User: How can a small binder cover a long, mostly helical site where greasy patches alternate with charged and amide side chains? The target is the flagellar protein FlgN from Alkalimarinus.

Target sequence: MPLSVDRLKTLLQDDIKDLTKLSEILNKERTALKERSNTAIQTLASEKSTCIKSIEYRAKEKAKMFVDAGYQIKKGEFEKAIAEIQDPSLQALWRKVNIGLRFCQDQNTINGKVVSHSLKRVNKLMDIVRGQHNKPNLYGSSGKENSFGGLNSIAKA

Starting minibinder: MDLEDLLDFIEDEKILLIFESLLFFILGAAMFAQGDLDEDEFRRYRRLFRRYRRQARRDGFFDDDDDFEDEFEDFFDYLERNSRRRRR

This is the structural model for those sequences.
Amino acid sequence: MPLSVDRLKTLLQDDIKDLTKLSEILNKERTALKERSNTAIQTLASEKSTCIKSIEYRAKEKAKMFVDAGYQIKKGEFEKAIAEIQDPSLQALWRKVNIGLRFCQDQNTINGKVVSHSLKRVNKLMDIVRGQHNKPNLYGSSGKENSFGGLNSIAKA
Amino acid sequence: MDLEDLLDFIEDEKILLIFESLLFFILGAAMFAQGDLDEDEFRRYRRLFRRYRRQARRDGFFDDDDDFEDEFEDFFDYLERNSRRRRR
């Protein structure tokens, strides 16, 4: 089944819109995290979840289009396929998606660090409030970095 | 950049959402301890936390050492008991 260039352009245009929206959400999220605005954190997390679901759905559709066209889903194949089509407007759309994604990745790294530091601080405060600072067996085990392993991976990226 | 990079970013964002949800619940507990939330609002936060806890376990988070998750629940229980004693 041949690759539909017009459909691919539409999907990339929608990706650009959602990545732009996501970048705005991530900026507001960082402020909400720093200010500890509980309502804003919840609202922005919900908006973010909806936004990434749309991006994910289109990514899966693009992957299906490529498999149906005889490509493999592996590193470099999508970029190679876009280059082989030799459509400058398609290449420009893909470049804009890459720029938007990289910006969102950079913001996500910053936000991940803010969340990680906030959670570690709150864990210590919970121990103090309960008086568990005076109970050695609970004090040491609750603060291990392994509890934040997935978040550390995001922050290091 | 490739489709794999986009899908990897989506997975990272889902992980961040889990930890942001934990922070949201902890901030709610702090507000309750300071008297900024009533007991009904705190019960709502606790119900949401239990739902997220079940989902996080289903998704493979907080595996062998999920003491962190259980300590949040123990802390919420402590706060609720402490609030009842203050009210008598």

Advisor: It has to bury nonpolar surface while leaving polar groups a partner or access to water. All structures and binding outcomes here are predictions, unsupported by experiment. Each step mutates the baseline, meaning the best design so far.

User: What does L22K do to the starting binder?

Advisor: It is predicted to impair binding. Binder Leu22 only grazes target Leu119, yet with lysine the binder cannot be placed reliably. A charge may be unwelcome beside that nonpolar side chain.

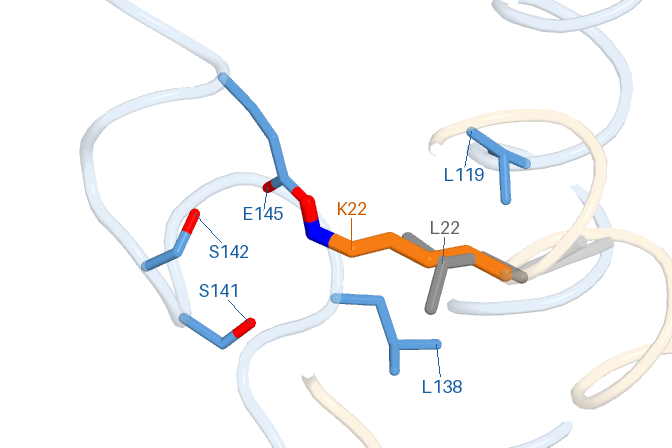
L22K near target Leu119 and Leu138, with the old side chain gray, the new one orange and target residues blue. These views use one predicted model apiece and draw its polar contacts as dashes; the text counts only contacts that most of the models share.

User: What about M31F + F75Y?

Advisor: This is a poorer predicted binder. In the baseline, Met31 rests against target Asn38, and Phe75, in the binder's third helix, against target Met126, Val129 and Arg130. The variant has no dependable pose, and either mutation could be responsible.

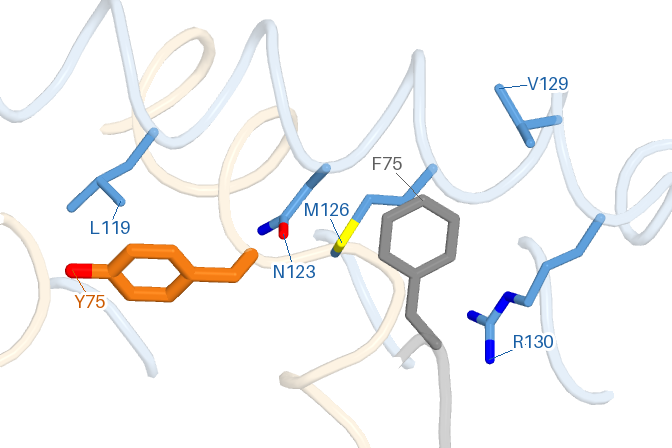
F75Y overlaid on the earlier pose, beside target Met126, Val129 and Arg130.

User: And F68L + F75Q?

Advisor: The pair is predicted to diminish binding. It removes the binder rings that meet target Phe148 and the Met126 patch, and the placement becomes uncertain. Lost nonpolar packing is a plausible cause.

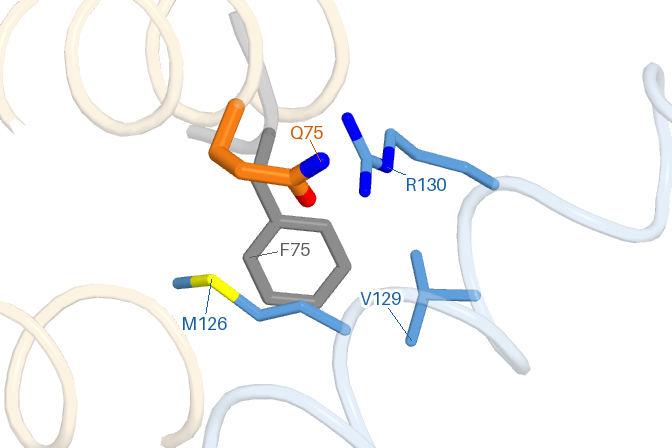
F75Q with target Met126, Val129 and Arg130.

User: How does L27Q fare?

Advisor: It is predicted to improve binding greatly and becomes the baseline. Leu27, in the binder's first helix, lies against target Arg36, whereas Gln27 hydrogen-bonds to target Asn38. An amide probably suits this polar spot better than a hydrocarbon does. Elsewhere, binder Leu16 gains target Gly112, while contacts with target Gly150 and Ile154 thin out.

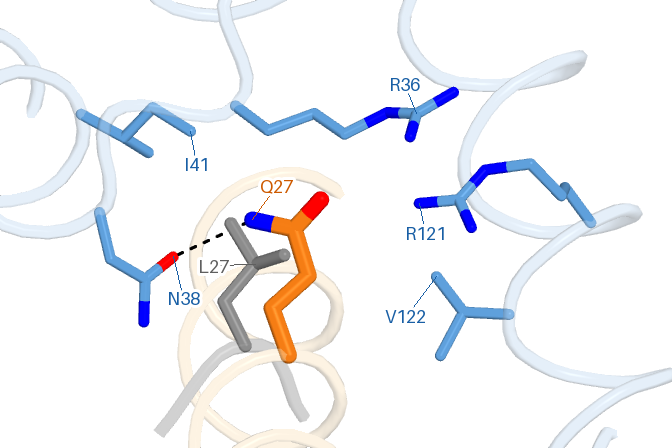
L27Q among target Arg36, Asn38 and Val122.

User: What happens with E13L + Y78F?

Advisor: Predicted binding is sharply impaired. Binder Leu13 packs against target Leu22, Ile52 and Asn108, but gives up the glutamate's salt bridge to Lys48 and hydrogen bond to Asn108. Binder Phe78 loses the tyrosine's hydrogen bond to target His133 and meets Arg130 instead, and the whole pose shifts. The added packing seems not to repay the lost polar bonds.

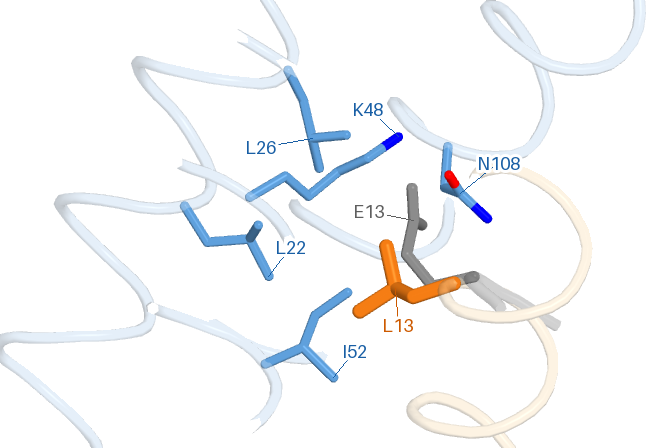
E13L among target Leu22, Lys48, Ile52 and Asn108.

User: What of I15F + L22Y + F62W + Y78D?

Advisor: That makes a much poorer predicted binder, with no reliable placement. Binder Ile15, Leu22 and Phe62 have no consistent target partners in the baseline, while Tyr78 packs against and hydrogen-bonds to target His133. Losing that ring may matter, but so may the added bulk elsewhere.

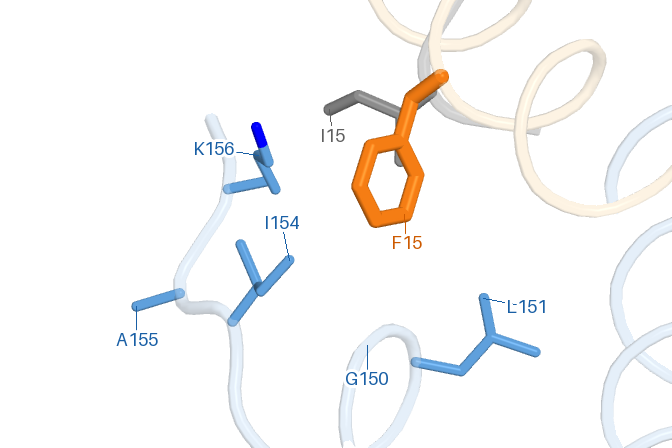
I15F near target Gly150, Leu151 and Ile154.

User: And Q55F alone?

Advisor: It is predicted to diminish binding severely. Gln55, in the binder's second helix, has no lasting contact with the target, and the variant gives no trustworthy pose, so the contacts do not explain this.

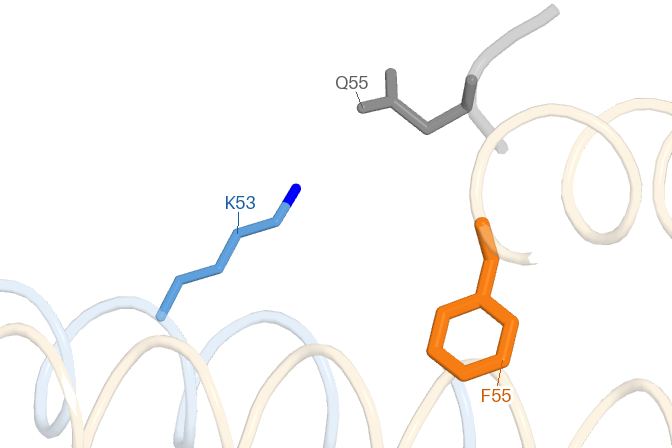
Q55F overlaid on the earlier pose, with target Lys53.

User: How about L16Q + F24V?

Advisor: These mutations are predicted to impair binding. Binder residue 16 trades packing on target Gly112 and Val115 for a hydrogen bond to Asn108. Binder Val24 keeps the phenylalanine's contacts with target Asn38 and Gln42, including the backbone hydrogen bond to Asn38, and adds Ile41. The pair may simply bury less nonpolar surface.

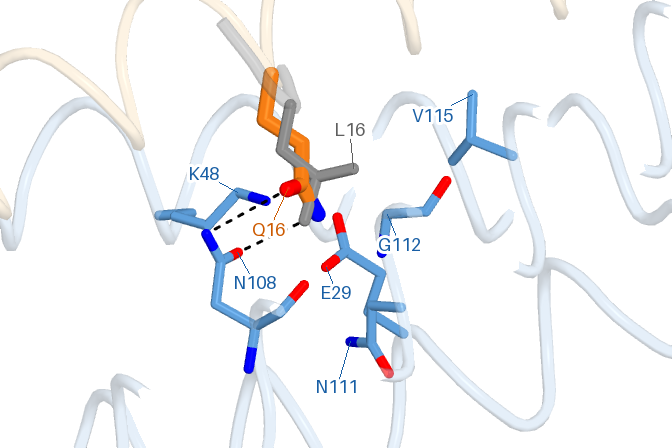
L16Q beside target Asn108, Gly112 and Val115.

User: What does E4D + L22Y give?

Advisor: A far poorer predicted binder, whose position on the target is unresolved. Binder Glu4 only brushes target Lys75 and binder Leu22 has no regular partner, so the contacts offer little explanation.

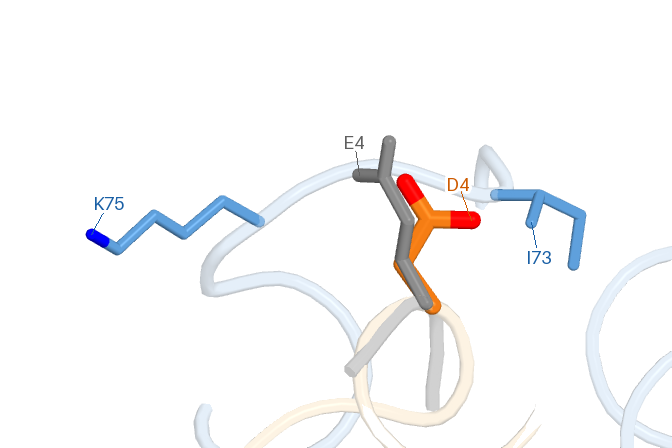
E4D near target Ile73 and Lys75.

User: And L16Q + F75L?

Advisor: This pair is predicted to boost binding and joins L27Q in the baseline. Binder Gln16 exchanges the leucine's packing on target Gly112 and Val115 for light contact with them and with polar Lys48, Asn108 and Asn111. Binder Leu75 keeps target Met126 and Arg130 and swaps Val129 for Phe148, while nearby binder Phe72 gains target Phe148 and Leu151. Since L16Q also appears in a losing pair, its companion seems to matter, though neither mutation is tested alone.

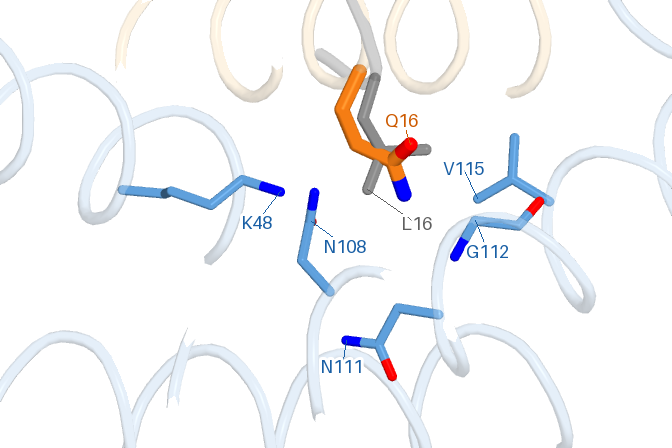
L16Q among target Lys48, Asn108, Asn111, Gly112 and Val115.

User: What comes of L6M + E11H + E13Q + Q16F?

Advisor: Binding is predicted to be heavily impaired, and no clear pose emerges. E11H removes a negative charge near target Glu56, but E13Q forfeits the salt bridge to target Lys48. Q16F puts a ring among largely polar neighbours, and L6M alters a side chain lying on target Ile55 and Leu101. Their effects cannot be separated.

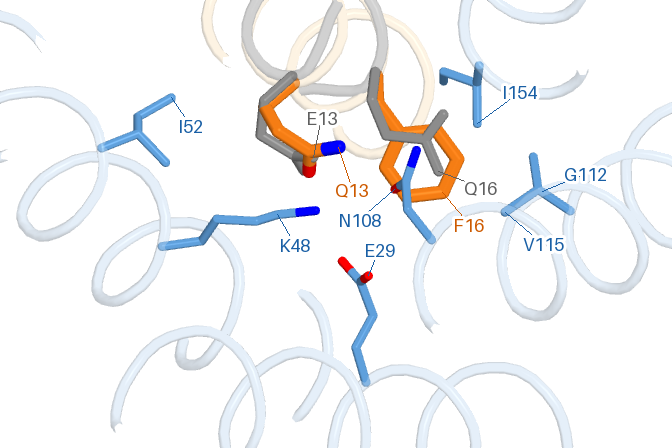
Q16F and E13Q with target Glu29, Lys48, Asn108 and Val115.

User: What about I10W?

Advisor: It is predicted to diminish binding greatly. Binder Ile10 fits against target Ile52, Ile55 and Glu56, and the tryptophan variant cannot be positioned with confidence. The indole is probably too large for that space.

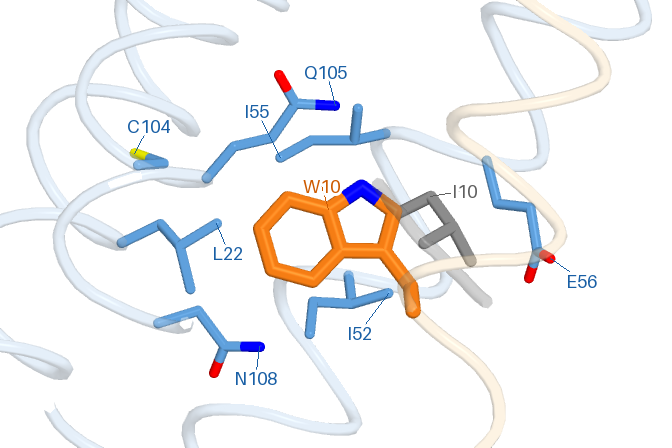
I10W beside target Ile52, Ile55 and Glu56.

User: What does Y78F do by itself?

Advisor: Predicted binding is essentially unchanged, so the baseline stays. Binder Tyr78 now lies against target Arg130 and His133, and phenylalanine retains His133. The hydroxyl looks dispensable, which points to E13L as the likelier cause of the earlier loss, although the baseline has since changed.

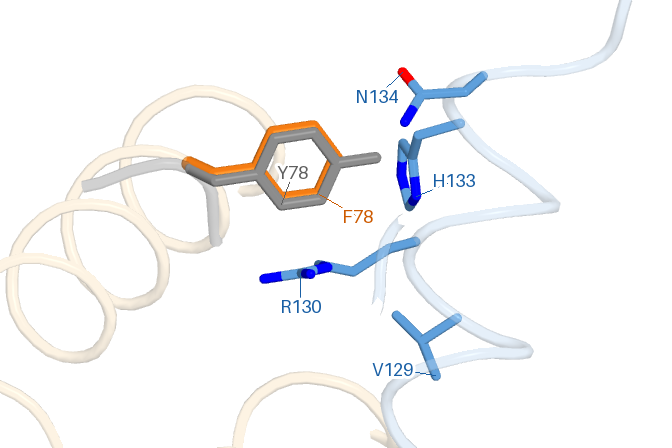
Y78F near target Arg130 and His133.

User: And L7F + A30Y + Y78F + N82E?

Advisor: This is a better predicted binder, and all four mutations carry forward. Binder Phe7 extends the leucine's contact with target Ala59 to Lys60 and Ala63. Where binder Ala30 hardly reaches target Val122 and Met126, Tyr30 covers Leu125, Met126 and Val129. Binder Phe78 adds target Asn134 to Arg130 and His133, and binder Glu82 turns a glancing contact with His133 into a hydrogen bond. Broader coverage probably helps, but no single mutation can take the credit.

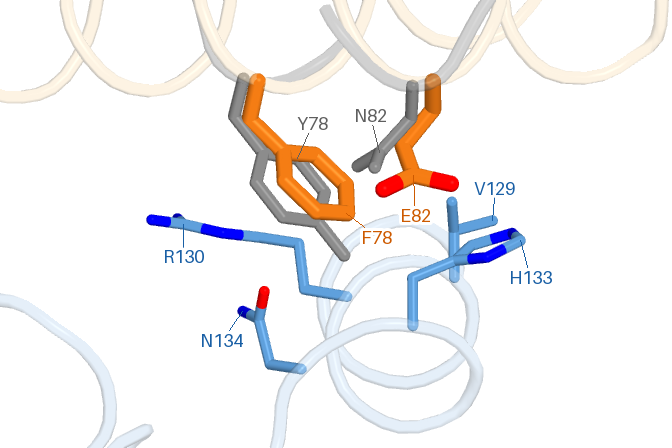
Y78F and N82E with target Arg130, His133 and Asn134.

User: How does I10V compare?

Advisor: Predicted binding stays about level, and the baseline keeps Ile10. Valine holds on to target Glu56 and touches Ile52 in place of Ile55. The position seems to tolerate a slightly smaller branched side chain far better than a bulky ring.

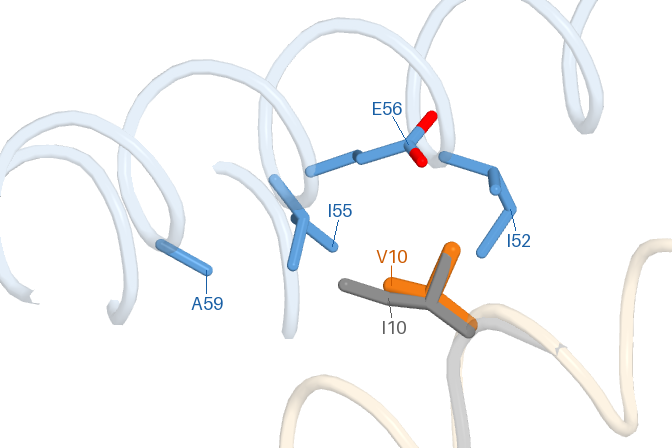
I10V beside target Ile52, Ile55 and Glu56.

User: What about L6P?

Advisor: It is predicted to impair binding severely. Binder Leu6 sits against target Ala59 and Leu101, and the proline variant has no credible pose. Proline lacks a backbone amide hydrogen, so it may distort the first helix as well as sacrifice that packing.

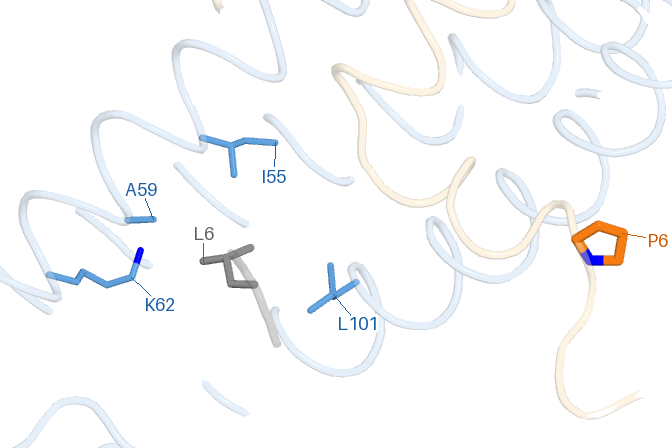
L6P overlaid on the earlier pose, near target Ala59 and Leu101.

User: Which design is best overall?

Advisor: The one carrying L7F + L16Q + L27Q + A30Y + F75L + Y78F + N82E. It is a far better predicted binder than the start, with a confidently modelled interface.

Its sequence: MDLEDLFDFIEDEKIQLIFESLLFFIQGAYMFAQGDLDEDEFRRYRRLFRRYRRQARRDGFFDDDDDFEDEFEDLFDFLERESRRRRR

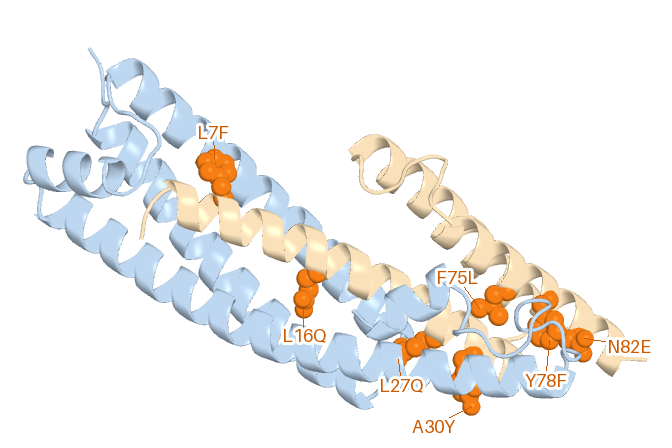
The whole final complex, with the target pale blue, the binder pale orange and side chains that differ from the start as orange spheres.

User: So what does this target want from a binder?

Advisor: The predictions favor a long first helix that matches nonpolar and polar patches in turn. Near its start, hydrophobic Leu3, Leu6, Phe7, Phe9 and Ile10 cover the target surface around Ile55, Ala59 and Leu101, with isoleucine or valine fitting position 10. In the middle, binder Glu13 and Glu20 pair with target Lys48, and binder Lys14 with target Glu56. Amides meet amides: binder Gln16 bonds to target Asn108, and binder Gln27, the clearest single gain, to target Asn38.

Farther along, binder Tyr30 and third-helix Leu75 supply a ring and an aliphatic side chain to the patch around target Met126. An aromatic ring at binder position 78 and a hydrogen-bonding Glu82 meet target His133. Support for these choices comes mostly from combined mutations.

The predictions disfavor proline at binder position 6, tryptophan at 10, lysine at 22 and phenylalanine at 55. Less certainly, because other mutations come with them, they also argue against removing the charge at 13 or placing a polar group at 75.